# Mutating a nanobody against a Dabb family protein

The target is a Dabb family protein from Actinomycetes, and the sequence shown may be just one domain of it. The binding site combines helical surface with neighboring loops and strands. The binder is a 113-residue nanobody.

Target sequence: MLRHIVLVKSDHPEVEKVLNDLPSLIGQVPGLVEVTVAQDHGSMNRGYDRLFILDFDGPDSLAGWDVHPVHTPIRDTLLALAELIVFDIEAGGDLRQSTPGATHGATEV

Starting nanobody: DVQLQASGGGSVQAGGSLRLSCVASQNVDSFVGTGWYRQVPGSQRERVALIYKGEPFYAGSVEGRFTISRDNAKNSIYLQMNNLKPEDSAVYYCRAAKSGVYWGQGTQVTVSS

Predicted starting complex, target first:
């Protein structure tokens, strides 16, 4: 499973419209299995206070997203209106440590 | 590959005006978005103004004082800065978006009180 993670910095109201519509990509984009759109609750984000995550079932589906017709207007809008930081990660390939009974978000060091 | 060259910076007293220019190596009407950003040392770069789908958008701190415009015949993007304040002192960068993001070299604006 591949996670396409995008951190978003913008004060333009059209960016919120784009982000709020991203869940509608489920069923349109082959191999897209989950969409997360979130607000950062911290104070150290340097203005990147929104993010979204597109979870793909494999690398072929992520490559298909890069060339999918619905992607082009979304990418172009976000590049014009926002600053982005983009990560692509493979699930289960990273360093992880948990304490018994803790959530994963509480234990990453 | 898109190249952007910003110019027109300088020193001015508070209340003064400057006009920044940014010349593109390609046709500016092909860009999805064009804009101006500024950076004060020790701070993050911030957007000042942009044009998207022909519509200008301004940071609240400059609205009513700054005007962004575009001249397609000259492949140029402009920032007219009126009623300048010391807090407008920064390095100003032009930016273009077309399949990627391209930045100009900075031009220094210094506003003395």
């Amino acid at each position: 499973m591949l996670r396409h993670i995008v951190l978003v910095k913008s004060d333009h109201p059209e960016v919120e419209k784009v982000l709020n519509d991203l869940p509608s990509l489920i069923g349109q984009v082959p191999g897209l299995v989950e969409v997360t759109v979130a607000q950062d609750h911290g104070s150290m984000n340097r203005g990147y206070d929104r993010l979204f995550i597109l979870d793909f079932d494999g690398p072929d589906s992520l490559a298909g997203w890069d060339v999918h017709p619905v992607h082009t207007p979304i990418r172009d809008t976000l590049l014009a209106l926002a600053e982005l930081i983009v990560f692509d990660i493979e699930a289960g390939g990273d360093l992880r440590q948990s304490t018994p009974g803790a959530t994963h978000g509480a234990t990453e060091v | 590959d898109v190249q952007l060259q910003a110019s027109g910076g300088g020193s001015v007293q508070a209340g003064g005006s400057l006009r920044l220019s940014c010349v593109a190596s390609q046709n500016v009407d092909s860009f999805v978005g064009t804009g101006w950003y500024r950076q004060v040392p020790g701070s993050q770069r911030e957007r000042v103004a942009l044009i998207y789908k022909g519509e200008p958008f301004y940071a609240g701190s400059v609205e009513g004082r700054f005007t962004i415009s575009r001249d397609n015949a000259k492949n140029s993007i402009y920032l007219q800065m009126n009623n300048l304040k010391p807090e407008d002192s920064a390095v100003y960068y032009c930016r273009a978006a077309k399949s990627g993001v391209y930045w100009g070299q900075g031009t220094q604006v210094t506003v003395s009180s």

On the target, the site includes helical Pro13, Asp76, Thr77, Leu79, Ala80 and Leu81, strand residues Lys9 and Glu83, and loop residues Asp11, His12, Arg46 and Ala82. Numbering runs sequentially along each chain, without an antibody numbering scheme, and all mutations are in the binder. Every structure and binding effect here is calculated, and none is measured.

## Mutant 1

Q: In the binder's CDR2, Tyr52 hydrogen-bonds to the target's Thr77 and packs against Thr77, Ala80 and Leu81. What does Y52G do?

A: The mutation is computed to be favorable and is carried forward. Gly52 only grazes Ala80 and Leu81. The binder also loses Arg47's hydrogen bond to the target's Leu81 backbone, and the packing of Val32 and Ala97 against the target's Ala80. Lost contacts do not explain a gain, but the rigid ring may fit this surface awkwardly.

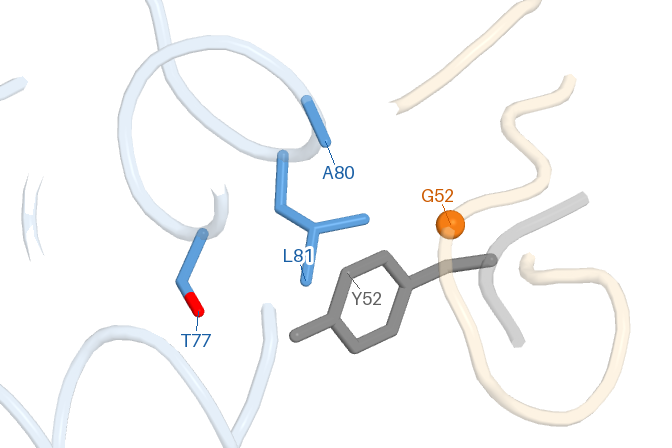
Y52G beside target Thr77, Ala80 and Leu81, with the old side chain gray, the new one orange and target residues blue. Each close-up shows one of several predicted models, with close polar atoms joined by dashes; the text goes by what most predictions agree on, which may be fewer bonds.

## Mutant 2

Q: Binder Gly52 now skims the target's Ala80 and Leu81, while Ser99 in CDR3 brushes its Leu79. How do G52M and S99D fare together?

A: This mutant is superior by the score and becomes the best design so far. Met52 packs against Thr77, Ala80 and Leu81, while Asp99 stays peripheral. A flexible, nonpolar side chain plausibly suits this largely hydrophobic patch, though neither mutation can be credited separately.

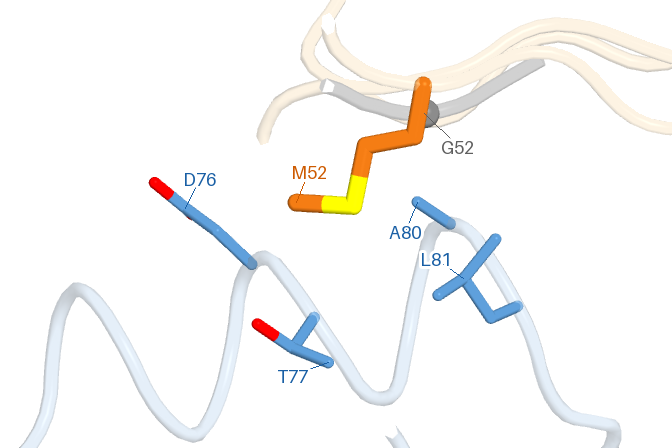
G52M with target Asp76, Thr77, Ala80 and Leu81.

## Mutant 3

Q: The binder's Phe57, in CDR2, lies against target Asp11, His12 and Pro13. What follows from F57R?

A: The change is computed to be strongly unfavorable, and Phe57 stays. No reliable binding pose emerges. Arginine could in principle pair with Asp11, but a flat ring probably fits the histidine and proline better than a long, charged chain.

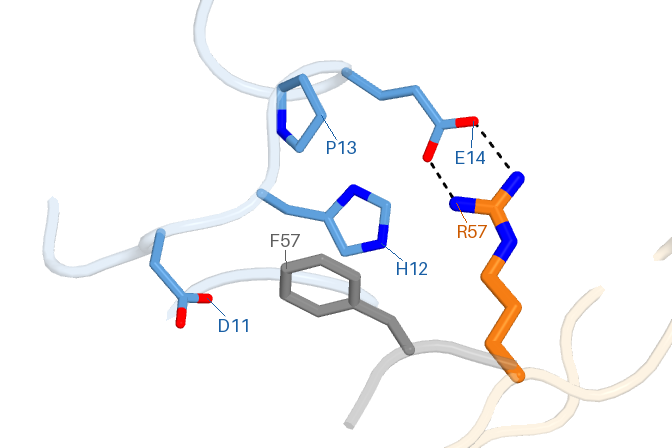
F57R with target Asp11, His12, Pro13 and Glu14.

## Mutant 4

Q: Leu50 in the binder's CDR2 makes a hydrophobic contact with target Leu81. What is the effect of L50F?

A: By the score, the mutant is far inferior, so it is dropped. Its placement on the target is uncertain. Phenylalanine is also nonpolar, which suggests that the trouble is its bulk or shape.

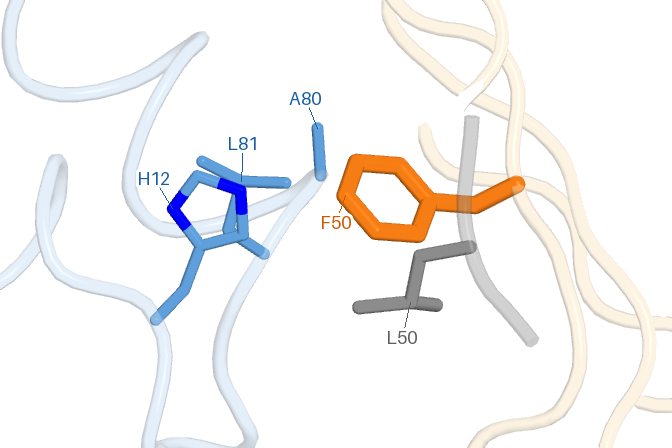
L50F with target His12, Ala80 and Leu81.

## Mutant 5

Q: In CDR1, the binder's Val32 rests against target Asp76. How does V32M compare with the best design so far?

A: It is inferior by the score, and valine remains. Met32 still touches Asp76, so the contacts offer little explanation. The longer chain gains no new partner and may cost more to hold still than compact valine.

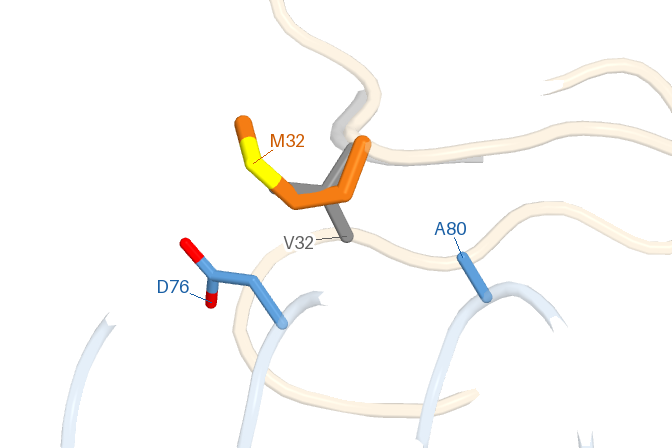
V32M with target Asp76 and Ala80.

## Mutant 6

Q: Binder Asp99, in CDR3, makes only glancing contact with target Leu79. What happens with D99Y?

A: The mutation is computed to be highly unfavorable and is not kept. Tyr99 is just as peripheral. In the binder's framework, Gln44 gains a hydrogen bond to target Lys9, while Tyr37 loses the packing against target Glu83 that it has in the best design so far. These shifts hint at altered seating but do not explain so large a loss.

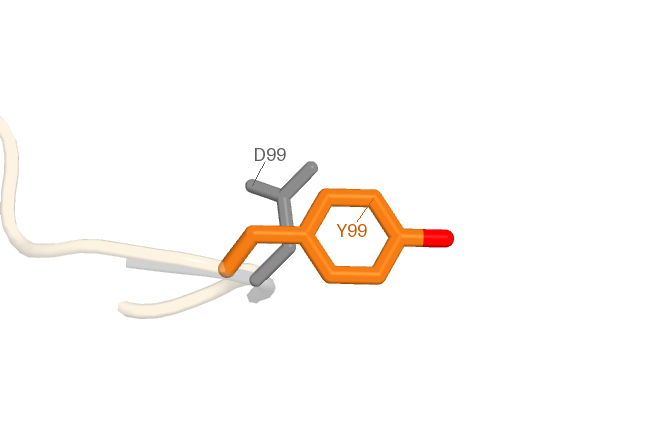
D99Y, with no target residue close enough to be drawn.

## Mutant 7

Q: Lys98 in the binder's CDR3 lightly touches target Asp76 and Leu79. What does reversing its charge with K98D do?

A: The result is far inferior by the score, and Lys98 is retained. The complex cannot be modelled with confidence. An acidic side chain may be repelled by Asp76, or may disturb the shape of CDR3.

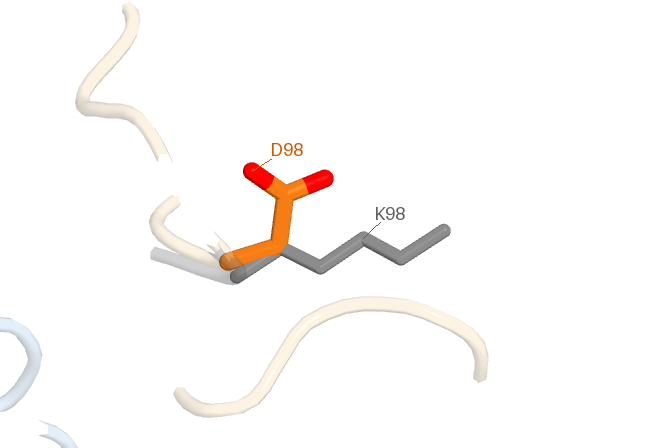
K98D, with no target residue near enough to show.

## Mutant 8

Q: The binder's Gly100, in CDR3, sits at the fringe of target Leu79. How does G100F fare?

A: It is computed to be roughly neutral, and the best design so far keeps glycine. Phe100 also makes only slight contact with Leu79. The position apparently has room for a ring but offers it little to pack against.

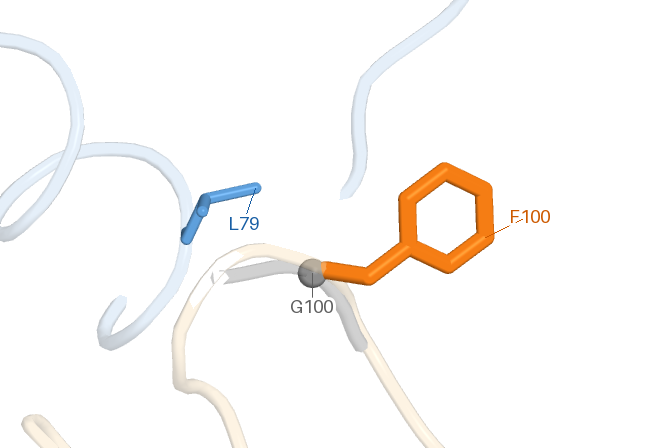
G100F with target Leu79.

## Mutant 9

Q: Binder Leu50 in CDR2 meets target Leu81, and Lys98 in CDR3 grazes target Asp76 and Leu79. What comes of L50A with K98E?

A: The pair is computed to be very unfavorable and is discarded. No dependable pose is found. Alanine may be too short to reach Leu81, and glutamate repeats the charge reversal of mutant 7. Either or both could be responsible.

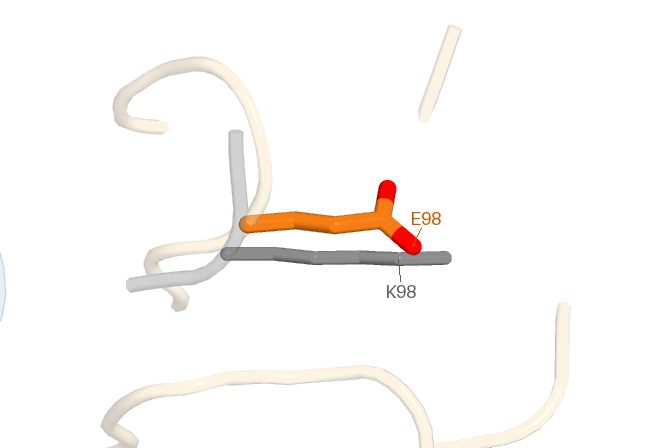
K98E, with no target residue within drawing range.

## Mutant 10

Q: The binder's Met52 covers target Thr77, Ala80 and Leu81. Its Arg95, in CDR3, hydrogen-bonds to the target backbone at Leu79, Ala80 and Ala82. What do M52S and R95V do together?

A: The score ranks this mutant as far inferior, and neither mutation is kept. Its binding orientation is unresolved. Serine offers less nonpolar surface, and valine's side chain cannot donate hydrogen bonds. Since mutant 1 tolerates glycine at position 52, losing Arg95 is the likelier cause, though it is not isolated.

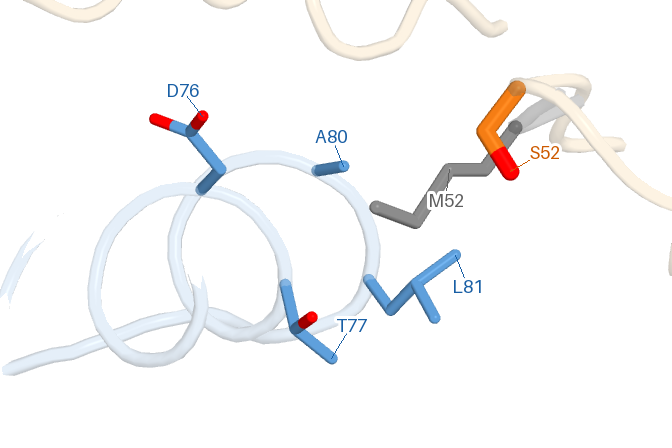
M52S, laid onto the earlier design's pose, with target Asp76, Thr77, Ala80 and Leu81.

## Mutant 11

Q: Val32 provides a contact between the binder's CDR1 and target Asp76. What is the outcome of V32P?

A: Proline is computed to be strongly unfavorable, so Val32 stays. The prediction yields no trustworthy pose. Proline restricts the backbone and lacks an amide hydrogen, so it may distort CDR1.

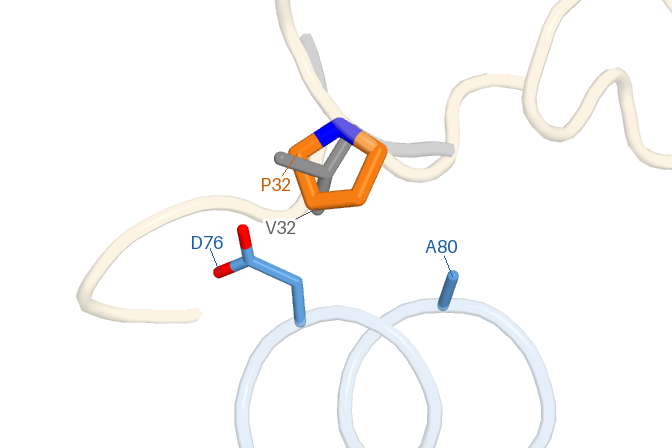
V32P with target Asp76 and Ala80.

## Mutant 12

Q: Binder Gly33 in CDR1 brushes target Ala80, while Phe57 in CDR2 packs against target Asp11, His12 and Pro13. How does G33A combined with F57L fare?

A: It is greatly inferior by the score and is set aside. The nanobody has no well-defined placement. The added methyl group might crowd CDR1, or leucine might be a poor substitute for a flat ring, but the pairing leaves this open.

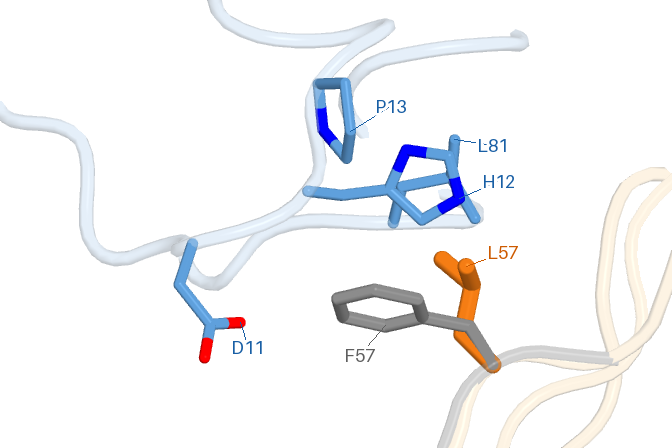
F57L, laid onto the earlier design's pose, with target Asp11, His12, Pro13 and Leu81.

## Mutant 13

Q: The binder's Phe57 spans target Asp11, His12 and Pro13, and its Val101, in CDR3, now only skims target Leu79. What follows from F57N and V101T?

A: Together they are computed to be highly unfavorable, and both are dropped. Asn57 touches and hydrogen-bonds to His12 but no longer packs against Asp11 or Pro13. Thr101 has no consistent target contact. The binder's Trp103 replaces its Tyr37 against target Glu83. A hydrogen bond may not repay the ring's broader packing, although V101T could share the blame.

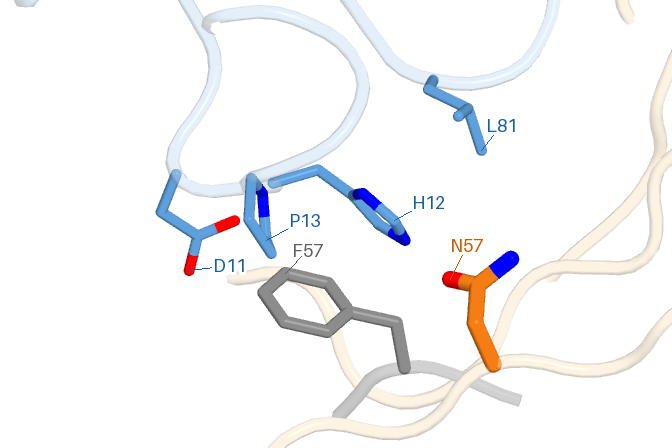
F57N with target Asp11, His12, Pro13 and Leu81.

## Mutant 14

Q: Binder Phe57 lies on target Asp11, His12 and Pro13, while Arg95 bonds to the target backbone at Leu79, Ala80 and Ala82. What is the effect of F57I with R95K?

A: By the score this mutant is far inferior, leaving the best design so far unchanged. No convincing pose results. Isoleucine stays nonpolar and lysine stays positive, so shape may matter: one lacks the ring, and the other lacks arginine's spread of hydrogen-bond donors. Their effects cannot be separated.

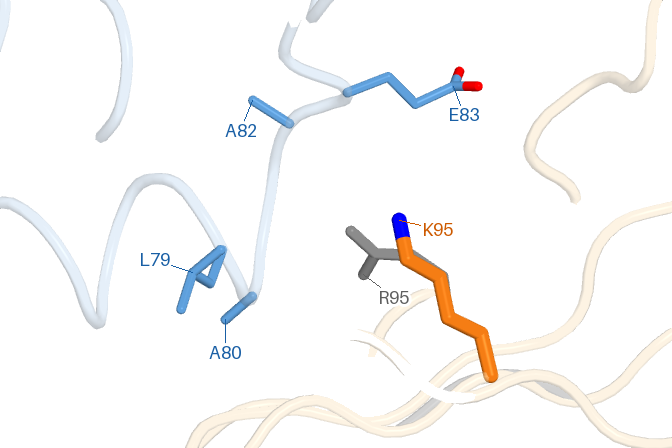
R95K, laid onto the earlier design's pose, with target Leu79, Ala80, Ala82 and Glu83.

## Mutant 15

Q: The binder's Leu50, in CDR2, nestles against target Leu81. What does L50V do?

A: The mutant is about level by the score, and leucine stays. Val50 preserves the Leu81 contact, and binder Gln44 gains a hydrogen bond to target Lys9. Taken with mutant 4, this suggests that the position suits a branched aliphatic side chain of modest size.

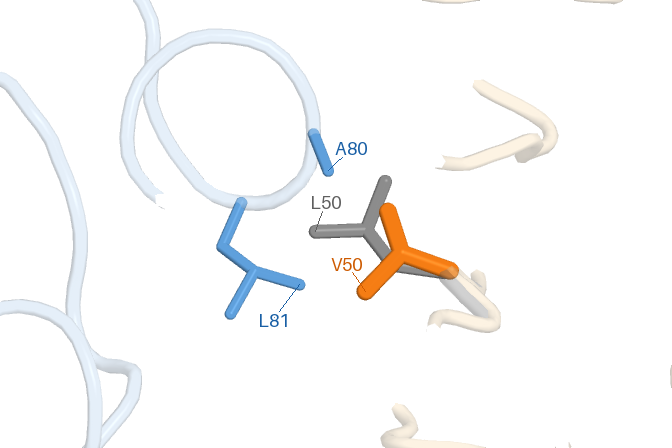
L50V with target Ala80 and Leu81.

## Mutant 16

Q: Phe57 holds the binder's CDR2 against target Asp11, His12 and Pro13. How does F57D fare?

A: The mutation is computed to be very unfavorable and is not adopted. Asp57 packs only against His12, while binder Gln44 again bonds to target Lys9. Repulsion from Asp11 may contribute, but positive arginine also fares poorly here, so loss of the ring is the likelier common cause.

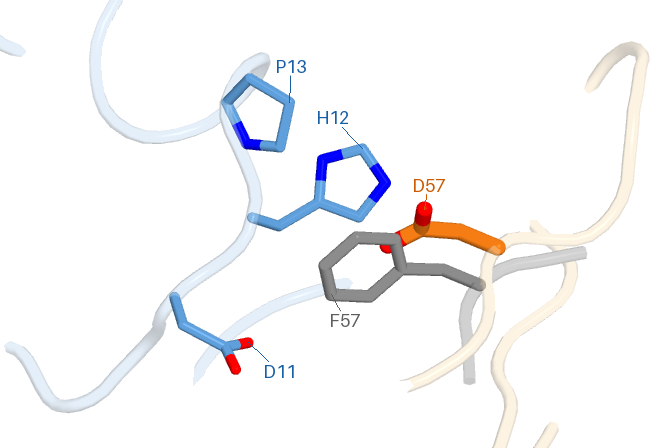
F57D with target Asp11, His12 and Pro13.

## The overall best design

Mutant 2 is the overall best, differing from the start by Y52M and S99D. It is far superior to the starting nanobody by the score, and its predicted interface is moderately confident.

Final sequence: DVQLQASGGGSVQAGGSLRLSCVASQNVDSFVGTGWYRQVPGSQRERVALIMKGEPFYAGSVEGRFTISRDNAKNSIYLQMNNLKPEDSAVYYCRAAKDGVYWGQGTQVTVSS

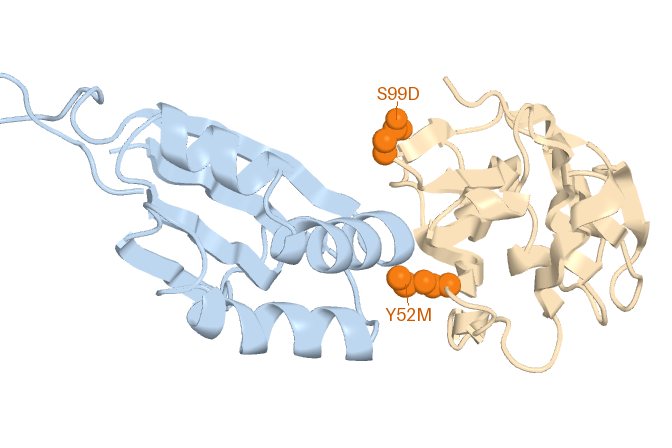
The whole final complex, with the target pale blue, the binder pale orange and side chains that differ from the start as orange spheres.

## What this target wants from a binder

The predictions favor nonpolar packing around the target's Leu81, supplied by leucine or valine at binder position 50 and flexible methionine at 52. Methionine's gain is seen only alongside Asp99.

They also favor Phe57 against the target's Asp11, His12 and Pro13, and Arg95 bonding to its backbone at Leu79, Ala80 and Ala82, although Arg95 is never changed alone. Compact Val32 and positive Lys98 are preferred near target Asp76. Untested supporting contacts join binder Arg47 to target Asp11 through a salt bridge, and pack binder Tyr37, Gln44 and Ala97 against target Glu83, Arg46 and Leu79, respectively.

In the binder, the predictions argue against aromatic bulk at 50, 52 or 99, methionine or proline at 32, negative charge at 98, and giving up the ring at 57. Position 100 tolerates phenylalanine without a predicted gain.